Mutations in a minibinder against chemotaxis protein CheE

The target was chemotaxis protein CheE from Phenylobacterium.

Target sequence: MSEAEFVKVKYRLSEQVAQPGGMTAGLASDRAQRELAAHAGDAMKSLGHMIGRLEVMCREKTAALDTVYEEGSTILDIAGVFNKRVLCDACYSLCELVDRQRTHNRADWASIGVHVNAMRMLWSKDDADPATMKSVVDGLWAITDRLNP

Starting binder sequence: GLRDDVRAALEPYASPASIERIADSIQPYIDEFEELRAAGLDVRARFIPADDEILFVLLVAKDPRTHEPLAASLFKFPMDN

Here is the predicted structure of the unmutated complex.
């Protein structure tokens, strides 16, 4: 009845020598990589959906910071697996920002909103000028770094 | 454990019976990722909504310092109707 498609992604465990338990990474097969690529379009649609949920949270300003963090963490995981590096970098800044706001007990929806707006732009314009993308991400980190860890 | 994380990720989107069936079908991969978690990797289970007909489950193991994904398994299921 249920049919599962199993895809193994890239392993980078060669640098984890001497780990307790002896875990080793397998190199992702060409088949697994092709099957992952076949789902990239669906992944991008899902990322857009998740960014949309963050946009609603920013408009309503009622979500707990834990909720914002978990949504951002999910986006980060998916973007990372599908090699959306610039979006991933922006999302990492959001997660760090929210974590620091939680630590300082100081929610700031304006800074969260700037991050979410940038994530929407980076999601929609994945072929934008690299210098522009870097400038956007650097600006996000400047905001996040206003709060100590 | 990770099986509970899979249940939590799917709970808003699938019936309890479907969740157990999905978890049972991927249990060997859950076991593998539990070993990665025991080895110190940051292991998460995620639901990826694609459309009304397709349900994705992602198991990902990340470097806890860099957040780089080091291992992942993606599973595609038809939506429970």
């Amino acid at each position: 009845m249920s049919e599962a498609e199993f895809v193994k992604v890239k392993y980078r465990l060669s640098e984890q020598v001497a780990q307790p338990g002896g875990m080793t990474a397998g190199l992702a097969s060409d088949r697994a990589q092709r099957e992952l690529a076949a789902h990239a379009g669906d992944a991008m649609k899902s990322l857009g959906h998740m960014i949309g949920r963050l946009e609603v949270m920013c408009r309503e300003k009622t979500a707990a910071l834990d909720t914002v963090y978990e949504e951002g963490s999910t986006i980060l995981d998916i973007a990372g697996v599908f090699n959306k590096r610039v979006l991933c970098d922006a999302c990492y800044s959001l997660c760090e920002l929210v974590d620091r706001q939680r630590t300082h007990n100081r929610a700031d929806w304006a800074s969260i909103g700037v991050h979410v707006n940038a994530m929407r732009m980076l999601w929609s314009k994945d072929d934008a000028d690299p210098a522009t993308m870097k400038s956007v991400v650097d600006g996000l980190w400047a905001i996040t770094d206003r709060l100590n860890p | 454990g990770l099986r509970d994380d899979v249940r939590a990720a799917l709970e808003p989107y699938a019936s309890p019976a479907s969740i157990e069936r999905i978890a049972d079908s991927i249990q060997p991969y859950i076991d593998e990722f539990e070993e990665l978690r025991a080895a110190g990797l940051d292991v998460r289970a995620r639901f990826i909504p694609a459309d009304d007909e397709i349900l994705f489950v992602l198991l990902v193991a990340k470097d806890p310092r860099t957040h780089e994904p080091l291992a992942a398994s993606l599973f595609k299921f038809p939506m429970d109707n």

Every structure described here, and every gain, loss or lack of change in binding, was computed rather than measured.

The first variant combined P49A and A50P in a binder loop and was predicted to bind far more tightly than the starting design. Ala49 kept the backbone hydrogen bond to target Ser46 but gave up proline's packing there, while Pro50 touched target Lys45 as well as the Asp42 that alanine had reached. The pose shifted, bringing binder Tyr29, Leu58 and Val60 against target Lys8, Ile78 and Val81, respectively. Moving the rigid proline probably helped seat the binder, although neither mutation could be credited alone. This variant became the parent sequence.

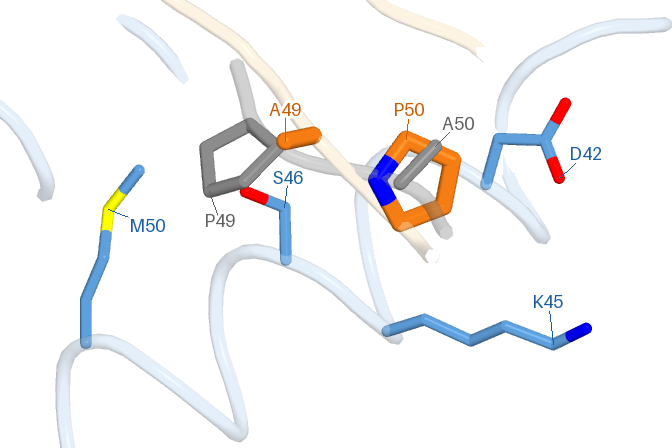
P49A and A50P, with old side chains in gray, new ones in orange, and target Asp42, Lys45, Ser46 and Met50 in blue. Dashes in these pictures mark polar contacts in a single prediction; the text counts only contacts that most of the models share.

L36F, in the binder's second helix, left predicted binding about the same. Leucine had made no consistent contact with CheE, whereas phenylalanine reached target Lys10. A ring resting against a flexible lysine may have buried too little surface to matter, and the mutation was not kept.

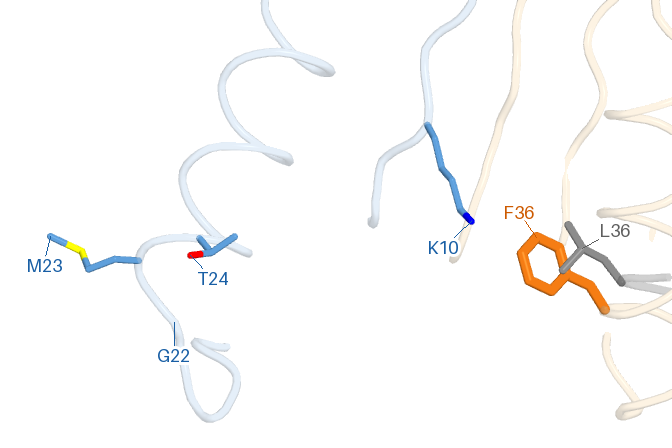
L36F with target Lys10, Gly22, Met23 and Thr24.

Pairing I48Q in the first strand with K76Y in the third gave a far poorer predicted binder. In the parent sequence, Ile48 lay against target Ile78, and Lys76 held target Glu5 through both a backbone hydrogen bond and a salt bridge. The variant could not be placed reliably on CheE. A polar amide at a hydrophobic contact and the removal of a complementary charge were both plausible causes.

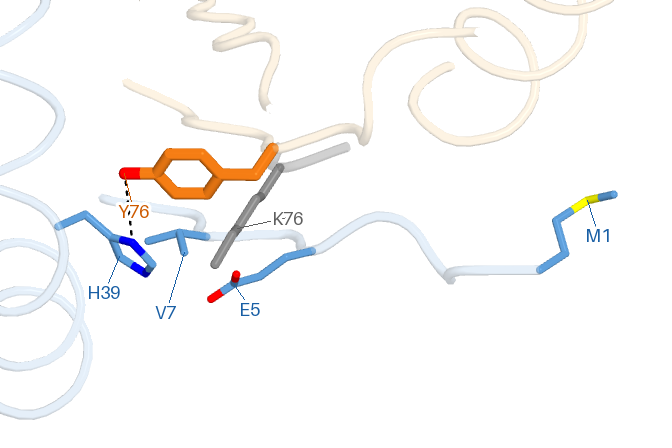
K76Y with target Met1, Glu5, Val7 and His39.

A variant carrying G1S at the amino terminus and S73E in the third strand underperformed in silico. Binder position 1 had no lasting contact as either residue. Ser73 had only grazed target Val7 and Lys8, and glutamate leaned on Lys8 without forming a salt bridge. Elsewhere, a hydrogen bond from binder His67 to target Tyr92 disappeared. That loss may have contributed, but the local contacts offered no clear explanation.

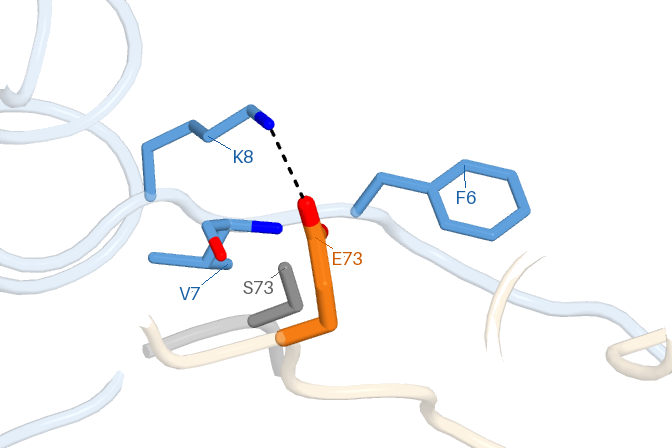
S73E with target Phe6, Val7 and Lys8.

Together, L41A in a loop and L58Y in the second strand were predicted to destabilize the complex severely. Binder Leu41 had no regular partner on the target, whereas Leu58 sat against target Ile78 and Val81. No dependable binding mode emerged for the variant. The likelier cause was a bulky, hydroxyl-bearing ring on that aliphatic patch, though an effect of Ala41 on the binder's own fold could not be excluded.

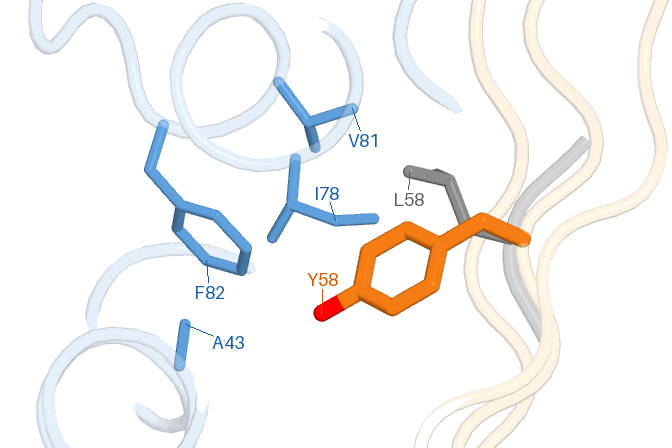
L58Y with target Ala43, Ile78, Val81 and Phe82.

With L74F in its third strand, the binder was predicted to bind far more weakly. Leu74 had paired its backbone with target Val7 and rested its side chain on target His39. Phenylalanine preserved both interactions and also reached target Phe82, so the contacts alone did not account for the drop. Perhaps the larger, stiffer side chain fitted poorly where the paired backbone left little freedom to adjust.

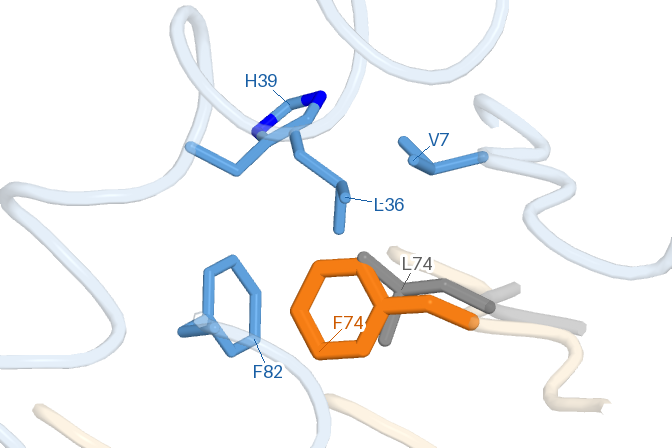
L74F with target Val7, Leu36, His39 and Phe82.

The loop mutation P69W was neutral in silico. Proline had covered target Gly80 and Val81; tryptophan extended this to Tyr11, Leu76, Asp77 and Cys88 and donated a hydrogen bond to Asp77. However, binder Lys62 lost its packing and salt bridge with Asp77, and binder Arg46 traded a salt bridge with target Glu70 for a hydrogen bond to the backbone of target Ser73. The gains and losses seemed to cancel, and Pro69 stayed.

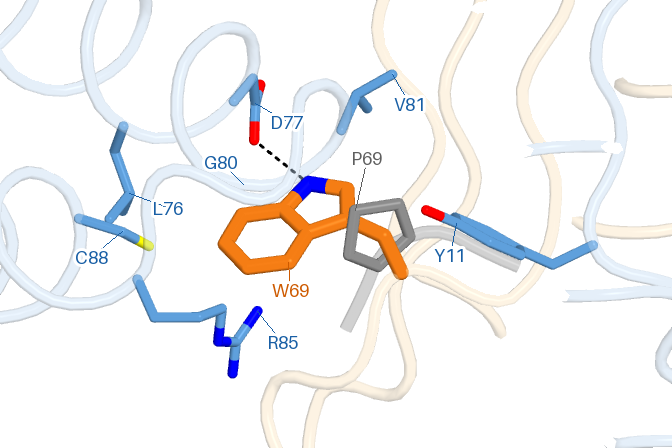
P69W with target Tyr11, Leu76, Asp77, Gly80, Val81, Arg85 and Cys88.

Combining P69W with T66Y in the same loop made no appreciable difference to predicted binding relative to the parent sequence. Neither threonine nor tyrosine at binder position 66 engaged CheE consistently. Trp69 again spread over the target helix and hydrogen bonded to its Asp77, while binder Leu58 and Lys62 lost their packing against target Ile78 and Asp77, respectively. The large ring again appeared to gain contacts at its neighbors' expense, and neither mutation was retained.

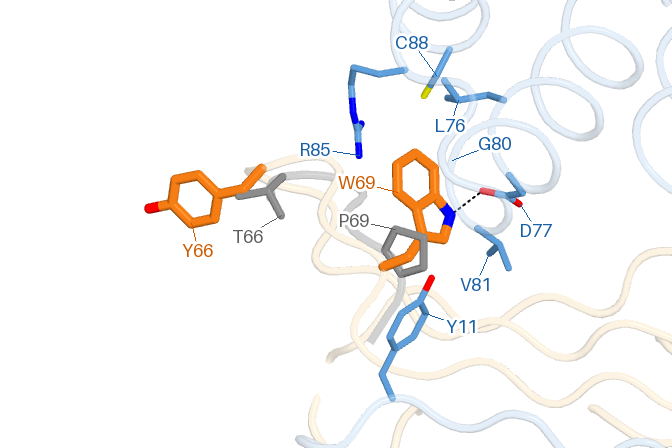
T66Y and P69W with target Tyr11, Leu76, Asp77, Gly80, Val81, Arg85 and Cys88.

The next variant joined the loop reversion A49P to A71E in the third strand and underperformed by a wide margin in silico. Pro49 kept the backbone hydrogen bond to target Ser46 and touched target Met50, while Glu71 replaced alanine's contact with target Tyr11 by a salt bridge to target Lys8. The pose moved, separating binder Pro50 from target Asp42 and Lys45, and binder Tyr29 from Lys8. Consecutive prolines may have distorted the loop, but the glutamate could also have drawn the binder out of position.

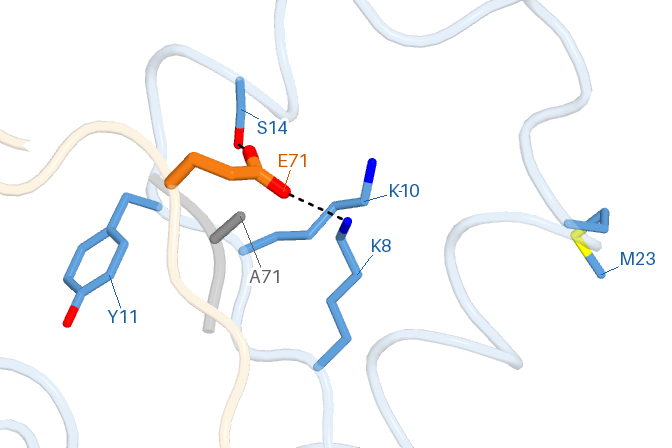
A71E with target Lys8, Lys10, Tyr11, Ser14 and Met23.

F56Y, in the second strand, was predicted to stabilize the complex. Phenylalanine had lain against target His39 and Asp42 with no means of hydrogen bonding to either side chain. Tyrosine preserved that packing and formed hydrogen bonds to both, suggesting that a ring with a polar tip suited this polar stretch of helix. The mutation joined P49A and A50P in the parent sequence.

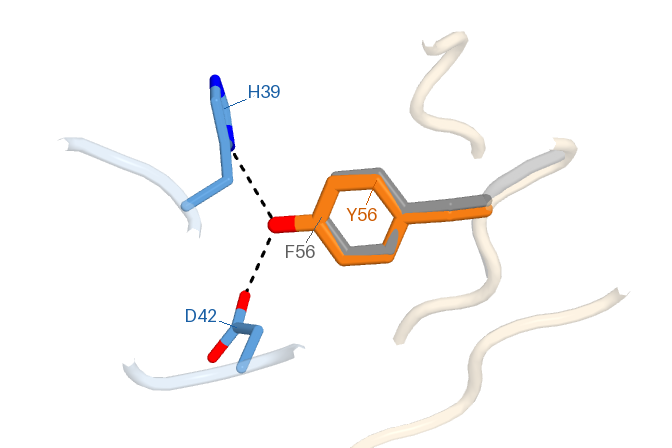
F56Y with target His39 and Asp42.

The third-strand mutations S73A and F77Y yielded an equivalent predicted binder and were not carried forward. Binder residue 73 remained at the fringe of the interface, only brushing target Val7 as alanine, and Tyr77 met target Ala4 just as phenylalanine had. Here the added hydroxyl found no partner on CheE, which may explain why it brought no evident benefit.

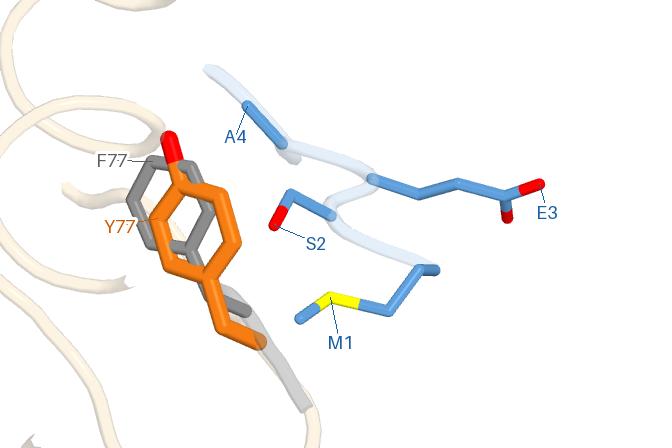
F77Y with target Met1, Ser2, Glu3 and Ala4.

The Y56K variant was predicted to bind more weakly than the parent sequence. Lysine still hydrogen bonded to target His39 and made a salt bridge with target Asp42, but the packing against His39 was gone. Binder Pro50 also lost its backbone hydrogen bond to target His49, although binder Ile48 gained contact with target Phe82. Complementary charge apparently could not replace the flat aromatic surface at this second-strand position.

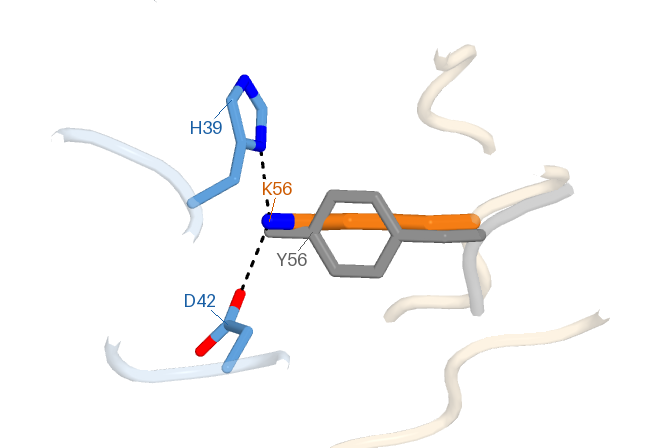
Y56K with target His39 and Asp42.

Predicted stability was essentially unchanged by R44N in the first strand together with A49S in the following loop. Asn44 formed a hydrogen bond to target Asp77, which arginine had only skimmed, and Ser49 made the same backbone hydrogen bond to target Ser46 as alanine. Since that bond used the main chain, either small residue could presumably serve. The parent sequence stayed as it was.

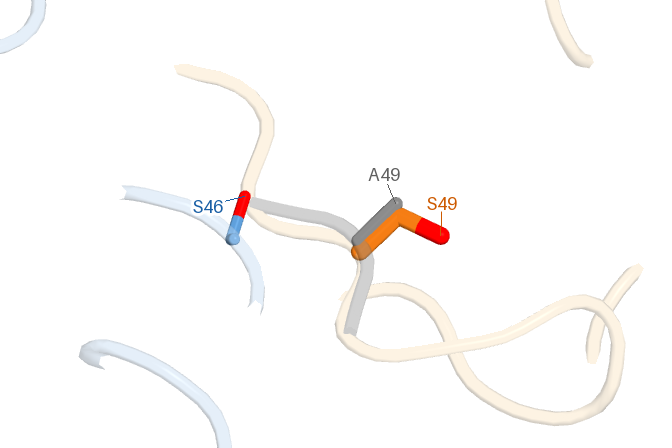
A49S with target Ser46.

L74T and F77L, both in the third strand, produced a much poorer predicted binder. Thr74 lost the backbone pairing with target Val7 and the contact with target His39, and Leu77 scarcely reached target Ala4. New contacts from binder Ile48 to target Phe82 and from binder Leu70 to target Met23 did not compensate. The strand seemed to have loosened from CheE, though the two mutations' shares in this could not be separated.

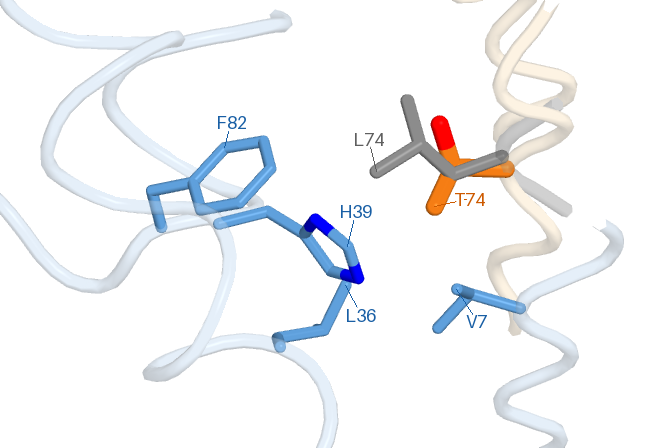
L74T with target Val7, Leu36, His39 and Phe82.

On its own, the loop mutation P50Y was predicted to destabilize the complex strongly. Tyrosine still contacted target Asp42 and Lys45 and added a hydrogen bond to Asp42, but the backbone hydrogen bond to target His49 was lost. This suggested that proline's value lay in its compact shape and its restraint of the loop, for which an extra side-chain bond was no substitute.

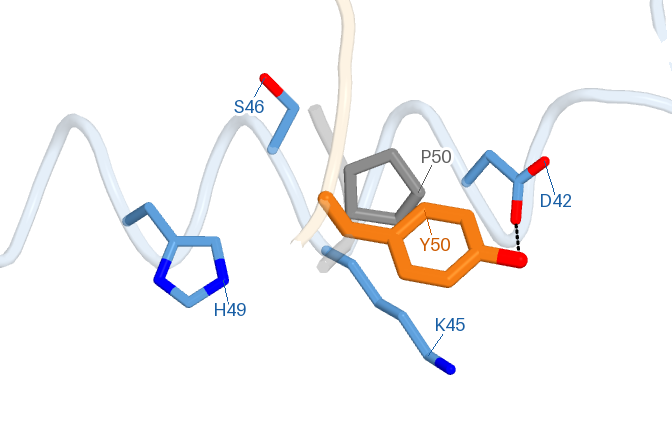
P50Y with target Asp42, Lys45, Ser46 and His49.

A variant with E32K in the second helix and H67Y in a loop roughly matched the parent sequence in silico and was set aside. The charge reversal removed salt bridges to target Lys8 and Lys10, leaving Lys32 in glancing contact with target Tyr11. Tyr67 lay against target Tyr92 as histidine had. Those salt bridges probably contributed little, as is common for ion pairs exposed to water, unless the tyrosine masked their loss.

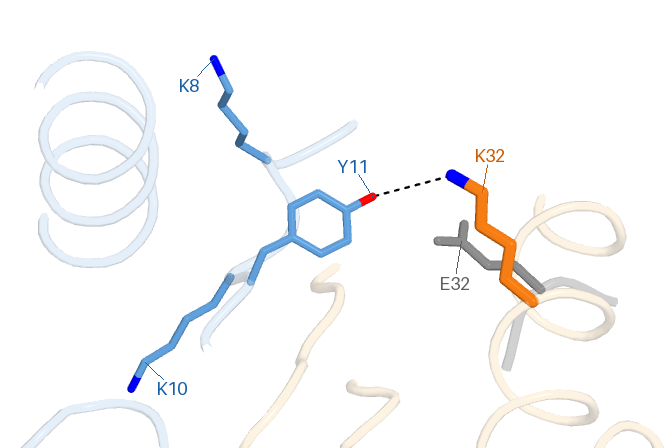
E32K with target Lys8, Lys10 and Tyr11.

At the end of the third strand, P78V was predicted neither to stabilize nor to destabilize the complex appreciably. Proline had touched target Ser2. Valine, which has the amide hydrogen that proline lacks, paired its backbone with target Glu5 and packed against it, while binder Arg21 reached target Met1. Extra contacts so near a probably mobile chain end may have been worth little, and Pro78 was retained.

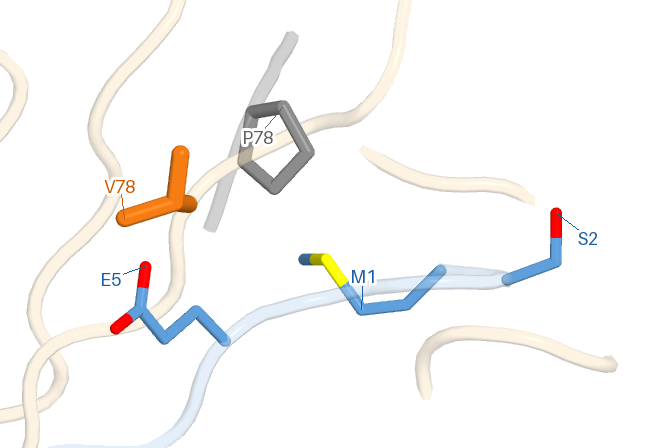
P78V with target Met1, Ser2 and Glu5.

When V60D and K62R were introduced into the second strand, the variant was predicted to bind much more weakly. Val60 had contacted target Asp77 and Val81, and Lys62 had formed a salt bridge with that aspartate. The variant's position on CheE was too uncertain to assign new contacts. Because arginine conserved the positive charge, repulsion between binder Asp60 and target Asp77 was the more natural suspect, but neither mutation was tested alone.

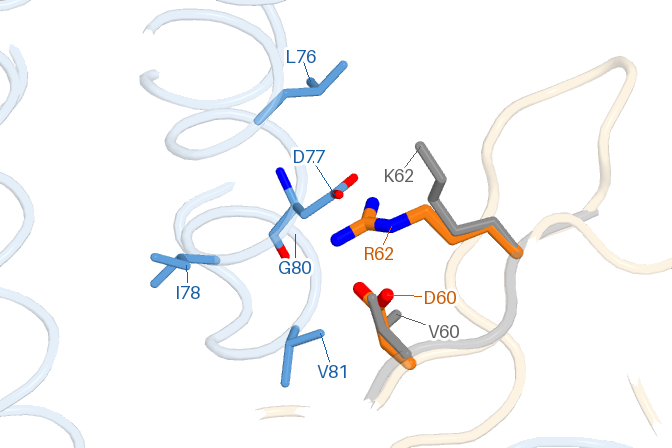
V60D and K62R, laid onto the pose of the parent sequence, with target Leu76, Asp77, Ile78, Gly80 and Val81.

F47Y, in the first strand, gave neither a better nor a poorer predicted binder. Phenylalanine had made only marginal contact with target Met50 and Ile78, whereas tyrosine settled against Met50 and hydrogen bonded to target Arg53. Binder Ile48 also reached target Phe82, and binder Ala72 gained a backbone hydrogen bond with target Lys10. Why these additions brought no advantage was unclear, and the mutation was not adopted.

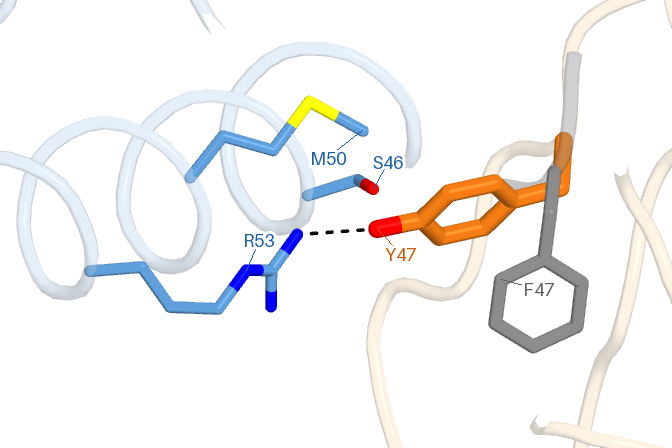
F47Y with target Ser46, Met50 and Arg53.

The best design overall carried P49A, A50P and F56Y. It was a far better predicted binder than the starting design, and its interface was modelled with confidence.

Final binder sequence: GLRDDVRAALEPYASPASIERIADSIQPYIDEFEELRAAGLDVRARFIAPDDEILYVLLVAKDPRTHEPLAASLFKFPMDN

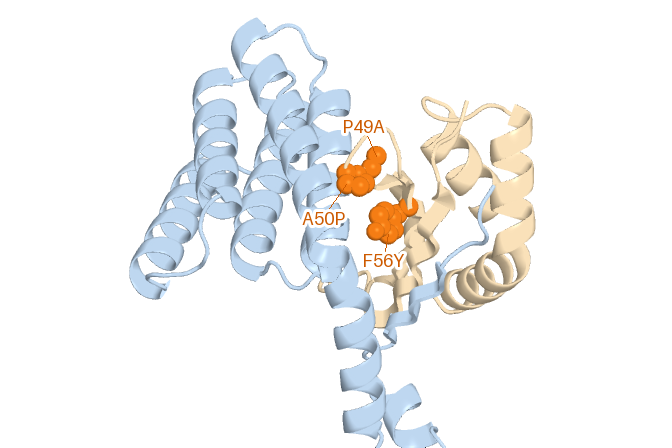
The final complex, with CheE in pale blue, the binder in pale orange, and the side chains of binder Ala49, Pro50 and Tyr56 as orange spheres.

Taken together, the predictions favored a binder that paired with the amino-terminal strand of CheE while covering the neighboring helices. The backbones of binder Ala72, Leu74 and Lys76 bonded to target Val9, Val7 and Glu5, with leucine preferred at position 74. Aliphatic side chains at binder positions 48, 58 and 60 matched target Ile78 and Val81, and the binder's positively charged Arg46 and Lys62 complemented target Asp77. Along the target helix running from His39 to His49, the preferred binder residues were alanine or serine at 49, proline at 50, and tyrosine at 56, where it supplied both ring packing and hydrogen bonds.

The predictions disfavored phenylalanine at binder position 74, tyrosine at 50 and lysine at 56. Less directly, because the evidence came from paired mutations, they argued against polar or charged residues at 48, 58 and 60, threonine at 74, and consecutive prolines at 49 and 50. Additional contacts from positions 36, 44, 47, 69 and 78 were tolerated without a computed gain, so a close fit at the central positions appeared to matter more than a larger footprint.